Client: My target is a phage gp6-like head-tail connector protein from Bacilli. The site is a largely helical surface with exposed hydrophobic side chains, bordered by loops carrying acidic residues.

The target sequence is: MISLKLVKQWLKIDWDEEDVILEFLIVSANSHLLGSGCVIPSVDSPDYQTYELAVLMLVSHWYNNRTGVDDMNDILSKPLTYGIQDLILKLKAIPKPILGDIHA

The starting minibinder, 74 residues long, is: SEKERKIAKYEKILKDLAKIIRAKAKEAIGAQEAIMAAPSEETFKLANKLVSELAGYVTKHMKVKKKLREVKAQ

This is the structural model for those sequences.
Amino acid sequence: MISLKLVKQWLKIDWDEEDVILEFLIVSANSHLLGSGCVIPSVDSPDYQTYELAVLMLVSHWYNNRTGVDDMNDILSKPLTYGIQDLILKLKAIPKPILGDIHA
Amino acid sequence: SEKERKIAKYEKILKDLAKIIRAKAKEAIGAQEAIMAAPSEETFKLANKLVSELAGYVTKHMKVKKKLREVKAQ
């Protein structure tokens, strides 16, 4: 799973005050991808970076649109951009891993 | 003072919520890993329930954090 450290580097956040919301947004991004029919690739897969980018874009979308919202469920309801939707489609196209079937 | 007492109260609540949220986030990630290992209605239902519970705690944390900022601005 993607790390909080990478997400904070992506958002240029070098303080710990936002860790609570960022940890939740990472969990929510994983939930969104899994619920969309995506498979989260193994860390050794060449597709893992596509998963990381999808999470970074989802978290950035929700984090930057958090202003004026008091409920995390309302933040997660914000419409996704075409760029994020395109990444989700690419992740859905990745074959599900099977025992001994790690892409080369 | 009353202001300082309110600040200390809200800061303690935020610290306690952060501990709960961190534990719930780890639990939710574990349930998401269980989906990866064995996708099923049951594994998705558990993961979705944990994410929803986590959202509730984070919403409470956000509301308390807003109240703290309002008290500090008085």
């Amino acid at each position: 799973m993607i790390s909080l450290k990478l997400v904070k580097q992506w958002l240029k956040i070098d303080w710990d005050e936002e860790d609570v919301i960022l940890e939740f947004l990472i969990v929510s991004a994983n939930s969104h991808l899994l619920g969309s029919g995506c498979v989260i690739p193994s860390v050794d897969s060449p597709d893992y970076q596509t998963y990381e980018l999808a999470v970074l874009m989802l978290v950035s979308h929700w984090y930057n649109n958090r202003t004026g919202v008091d409920d995390m469920n309302d933040i997660l309801s914000k419409p996704l951009t075409y760029g994020i939707q395109d990444l989700i489609l690419k992740l859905k196209a990745i074959p599900k891993p099977i025992l001994g079937d790690i892409h080369a | 003072s009353e202001k300082e007492r309110k600040i200390a109260k809200y800061e303690k609540i935020l610290k306690d919520l952060a501990k709960i949220i961190r534990a719930k986030a780890k639990e939710a990630i574990g349930a998401q890993e269980a989906i990866m290992a064995a996708p099923s209605e049951e594994t998705f239902k558990l993961a979705n329930k944990l994410v929803s519970e986590l959202a509730g705690y984070v919403t409470k944390h956000m509301k308390v954090k807003k109240k703290l900022r309002e008290v500090k601005a008085q």

Consultant: All structures and binding effects discussed here are computed, not measured. Two binder helices cover the target's V20, F24, V27, L34 and M72, while binder R22 forms a salt bridge with target E23. Each round mutates the best binder so far, called the reference.

Client: Binder L54 rests against target F24 and V27. What would you expect L to W at position 54 to do to binding, if anything?

Consultant: Probably weaken it greatly. Tryptophan keeps both partners and reaches target E23, but binder V51 loses target V27. The large ring may disturb neighboring packing.

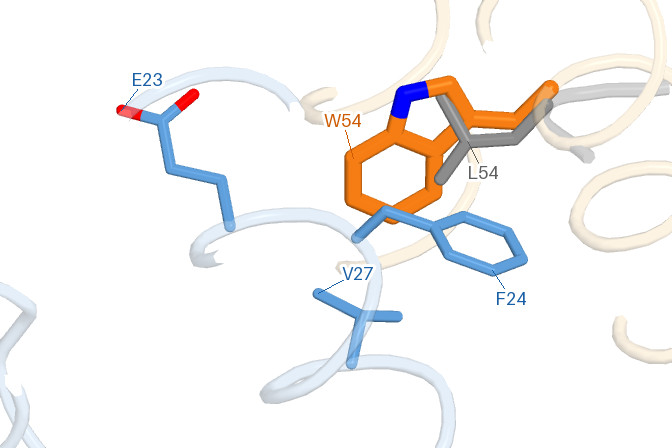
L to W at position 54, with the old side chain gray, the new one orange, and target E23, F24 and V27 blue. The close-ups each come from a single predicted structure, whose polar contacts are dashed; only those that persist from model to model count as bonds in the text.

Client: Binder A28 touches target V27, and K65 grazes target E17 and E18. Do A to T at position 28 and K to L at position 65 strengthen binding?

Consultant: Yes, stronger binding is predicted, and this becomes the reference. T28 stays on V27, L65 settles against E17, and binder R22 gains packing on target V20 and E23. Closer packing may explain it, though neither mutation can be credited alone.

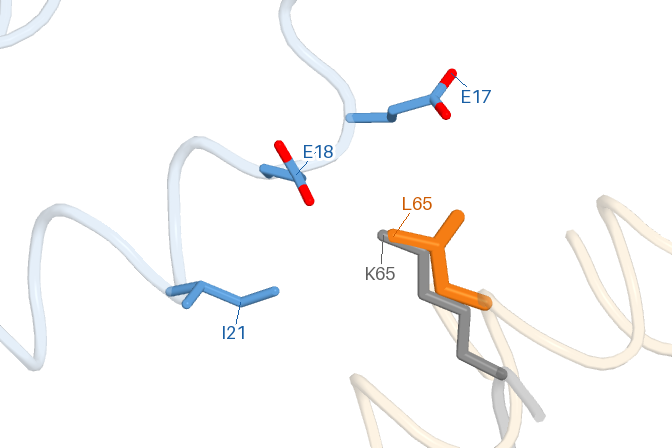
K to L at position 65, beside target E17, E18 and I21.

Client: Binder M36 lies against target L34 and I40. Is the binder improved by M to Y at position 36?

Consultant: It appears not; predicted binding worsens. Tyrosine loses both contacts and only brushes target V39 and I102. A rigid ring probably fits this patch less well than a flexible chain.

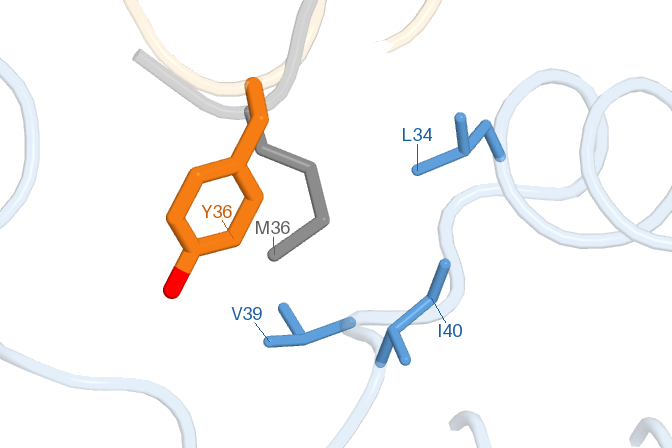
M to Y at position 36, near target L34, V39 and I40.

Client: Binder V58 nestles among target I21, F24 and M72. Is binding worse or better with V to K at position 58?

Consultant: Far worse, by prediction. Lysine contacts target V20, I21 and F24 but loses M72, and the binder shifts. A long, charged chain likely suits this hydrophobic cluster poorly.

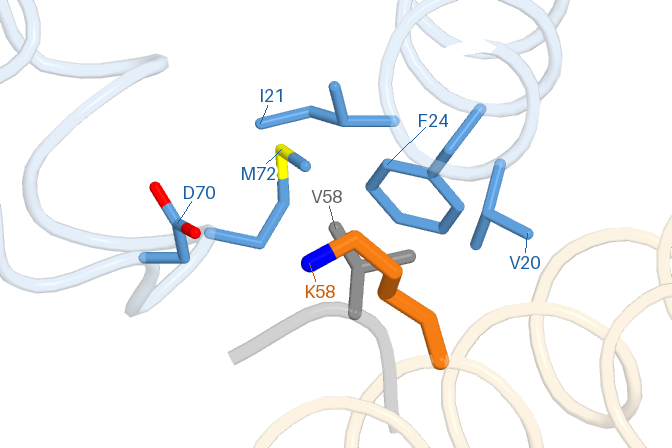
V to K at position 58, among target V20, I21, F24, D70 and M72.

Client: Binder V51 only skims the surface around target F24 and S28, while T59 touches target D71 and hydrogen-bonds to the M72 backbone. What do you expect from V to L at position 51 with T to Y at position 59?

Consultant: I expect much weaker binding. L51 gains packing against target F24, V27 and S28, but Y59 loses threonine's contacts, and binder R22 loses its salt bridge. Those losses may outweigh the added packing.

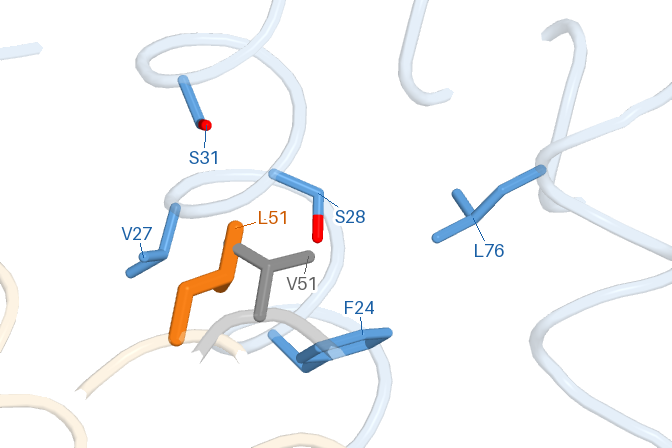
V to L at position 51, near target F24, V27, S28, S31 and L76.

Client: Binder L54 meets target F24, and H61 meets target V20. Do L to F at position 54 and H to F at position 61 give stronger binding than the reference?

Consultant: No, modelled binding weakens sharply. F54 adds target V27 and F61 adds target I21, but binder M36 and S52 each lose a contact. Either ring might keep the helices from seating properly.

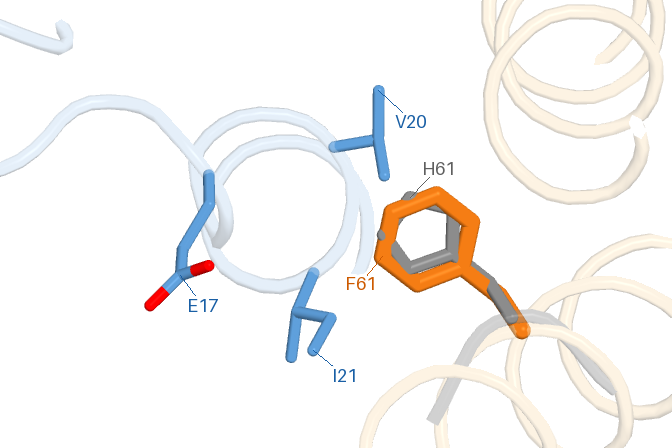
H to F at position 61, beside target E17, V20 and I21.

Client: Back to binder V58, amid target I21, F24 and M72. Does V to W at position 58 improve the binder?

Consultant: Apparently not; computed binding is far worse. Tryptophan retains those partners and adds target V20, but the binder moves and its A55 leaves F24. Together with lysine, this suggests that size matters here as well as hydrophobicity.

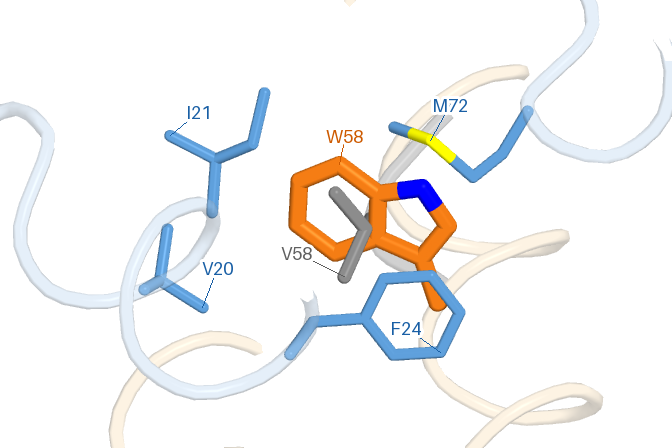
V to W at position 58, among target V20, I21, F24 and M72.

Client: Binder S52 hydrogen-bonds to target N73 through both backbone and side chain. Is binding worse or better with S to T at position 52?

Consultant: Neither; the prediction is about the same, so the reference stays. Threonine only grazes N73, suggesting those bonds are dispensable.

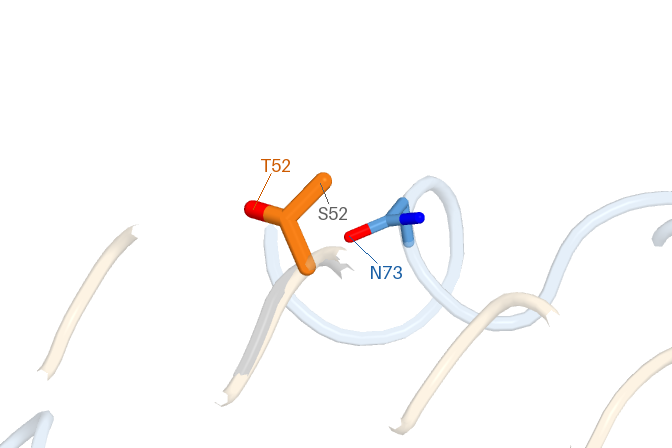
S to T at position 52, beside target N73.

Client: Binder Q32 hydrogen-bonds to target S31 and the V27 backbone, and touches L34. Binder M36 covers target L34 and I40. What should Q to M at position 32 with M to Q at position 36 do?

Consultant: Probably nothing to predicted binding, so neither is kept. M32 lies against target N30, S31 and L34, while Q36 retains both of methionine's partners. Packing may compensate for the lost hydrogen bonds.

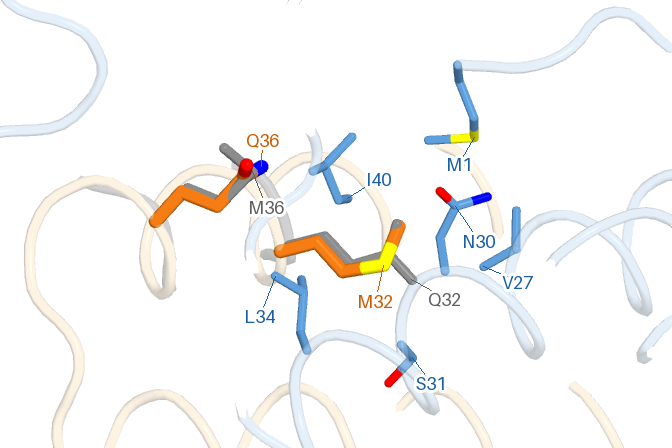
Q to M at position 32 and M to Q at position 36, with target M1, V27, N30, S31, L34 and I40.

Client: Binder Q32 bonds to target V27 and S31, and T59 holds the target's D71 and M72. Do Q to L at position 32 and T to R at position 59 strengthen binding?

Consultant: No, predicted binding falls steeply. L32 contacts target M1, N30, S31 and L34, but R59 makes only glancing contacts, and binder A55 loses target M72 and N73. Loosening around M72 is a plausible cause, though the mutations are not separated.

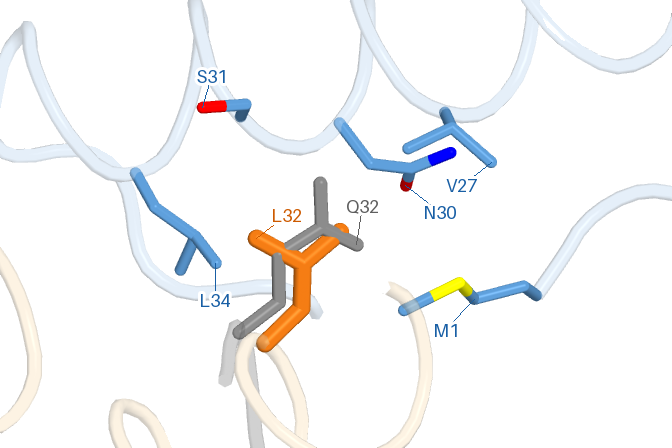
Q to L at position 32, near target M1, V27, N30, S31 and L34.

Client: Binder R69 forms a salt bridge with target E18, and Q32 has those same bonds. Is the binder improved by Q to M at position 32 with R to K at position 69?

Consultant: It appears not; modelled binding worsens. M32 again meets target N30, S31 and L34, K69 has no lasting partner, and binder R22 and L65 lose packing. The contacts do not reveal which loss matters.

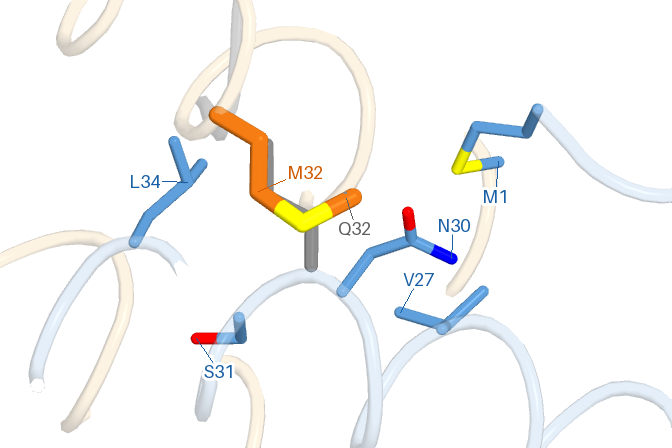
Q to M at position 32, near target M1, V27, N30, S31 and L34.

Client: Binder A18 scarcely reaches target V20. Is binding worse or better with A to M at position 18?

Consultant: Worse, in the prediction. Methionine reaches V20, but binder R22 loses packing there and on target E23. It may simply compete with its neighbor for room.

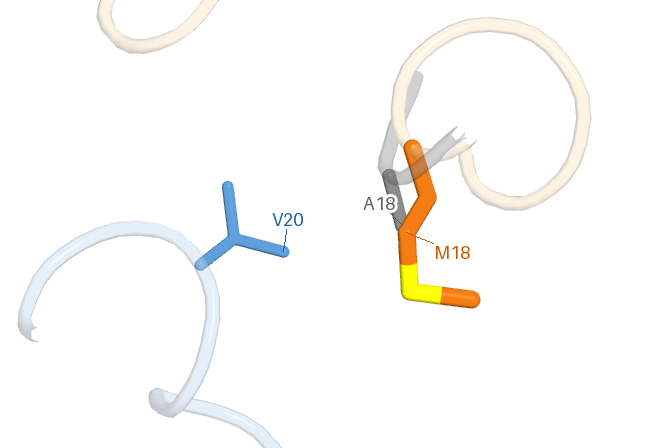
A to M at position 18, beside target V20.

Client: Binder K63 hydrogen-bonds to the target's D70 backbone, and L65 leans on target E17. What would you expect from K to V at position 63 with L to M at position 65?

Consultant: Weaker binding is expected. M65 keeps E17, but V63 has no stable contact, and binder T59 loses target D71. A looser hold on that loop may contribute.

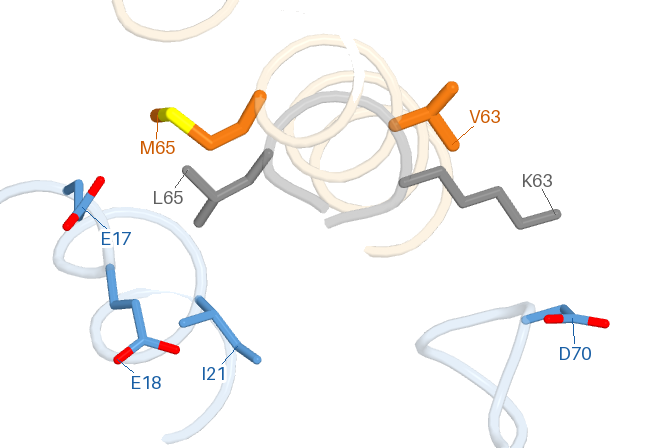
L to M at position 65 and K to V at position 63, with target E17, E18, I21 and D70.

Client: Binder A55 sits against target F24, M72 and N73, and T59 against target D71 and M72. Do A to E at position 55 and T to Q at position 59 bring stronger binding?

Consultant: No, computed binding weakens. E55 keeps only F24, and Q59 finds no steady partner. Longer polar chains may fit badly where the proteins approach so closely.

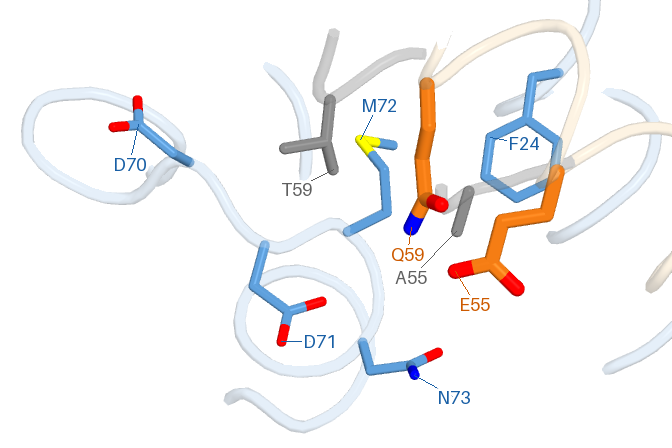
A to E at position 55 and T to Q at position 59, with target F24, D70, D71, M72 and N73.

Client: Binder A47 just brushes target S31. Is the binder improved by A to M at position 47?

Consultant: It appears so; predicted binding strengthens, making this the reference. Methionine packs against target S31 and L34, probably filling space alanine leaves empty, although binder I35 and R22 give up some packing.

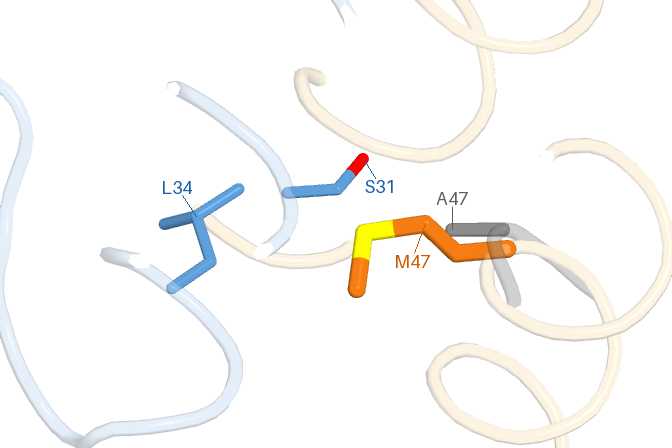
A to M at position 47, beside target S31 and L34.

Client: Binder M62 contacts target I21, R66 and M72. Is binding worse or better with M to W at position 62?

Consultant: Neither, by prediction, so methionine stays. Tryptophan keeps those partners and hydrogen-bonds to the target's V69 backbone, but losses at binder S52 and A55 may offset that.

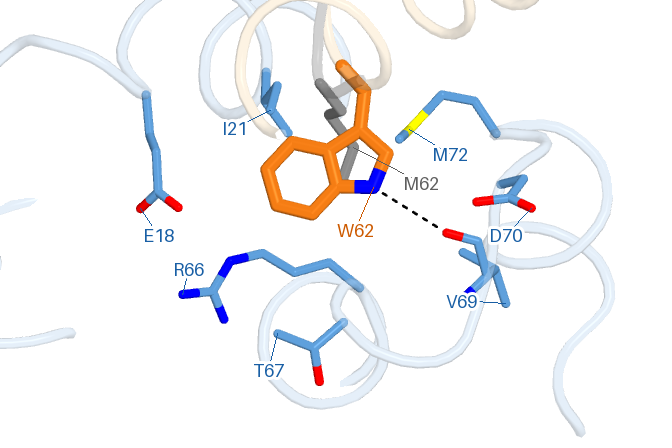
M to W at position 62, with target E18, I21, R66, T67, V69, D70 and M72.

Client: Binder Q32 still engages target V27, S31 and L34. What might Q to H at position 32 do?

Consultant: I expect little change, and the reference stands. Histidine packs against all three plus target N30 and keeps a hydrogen bond to S31, apparently doing much the same job.

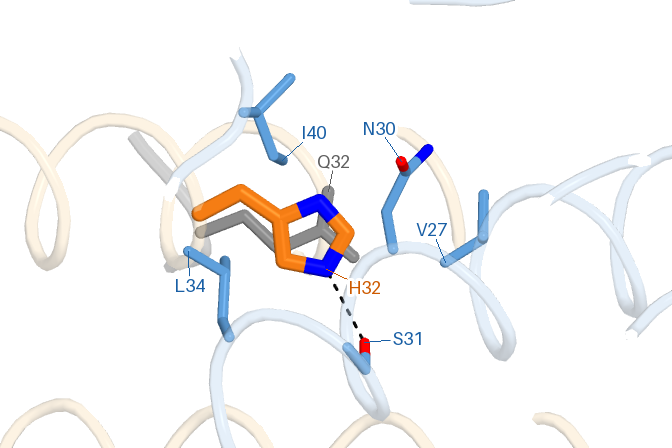
Q to H at position 32, near target V27, N30, S31, L34 and I40.

Client: Binder R69 now forms salt bridges with target E17 and E18. Does R to G at position 69 strengthen binding?

Consultant: No; predicted binding roughly matches the reference, which is retained. Glycine loses both bridges, so these peripheral charge pairs probably contribute little.

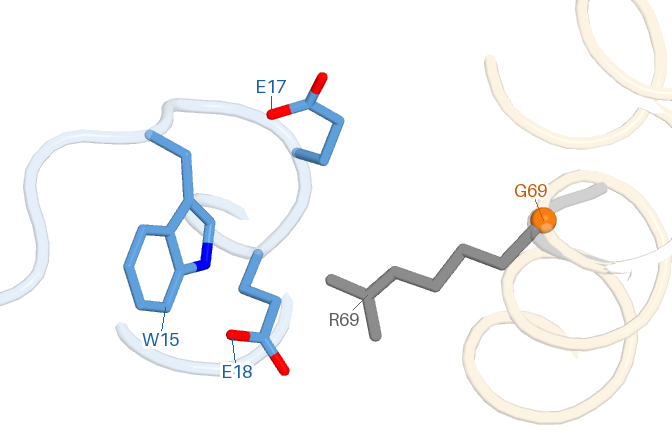
R to G at position 69, near target W15, E17 and E18.

Client: Which design is best overall?

Consultant: The one carrying A to T at position 28, A to M at position 47 and K to L at position 65. Its predicted binding is far better than the start's, with a confidently modelled interface.

Its sequence is: SEKERKIAKYEKILKDLAKIIRAKAKETIGAQEAIMAAPSEETFKLMNKLVSELAGYVTKHMKVLKKLREVKAQ

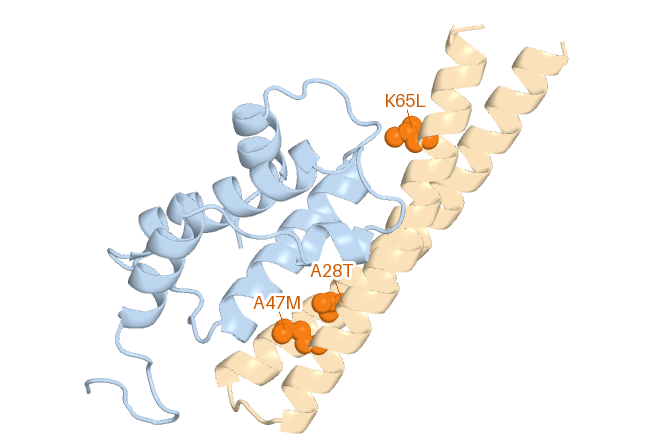
The final complex, with the target pale blue, the binder pale orange and side chains differing from the start as orange spheres.

Client: What does this target want from a binder?

Consultant: The predictions favor modest hydrophobic side chains around target F24 and M72: binder L54, A55 and V58, with T59 bonding to the target backbone. Every variant replacing T59 fares worse, though each carries another mutation. Near target L34, they favor methionine at binder position 47 and a flexible chain at 36. Binder T28 and L65 help as a pair, against target V27 and E17.

Binder positions 32, 52, 62 and 69 each tolerate some change. The predictions argue against charge or bulk at 58, aromatic rings at 36 or 54, and methionine at 18. Added contacts seem to help when they fill free space without unsettling the central packing.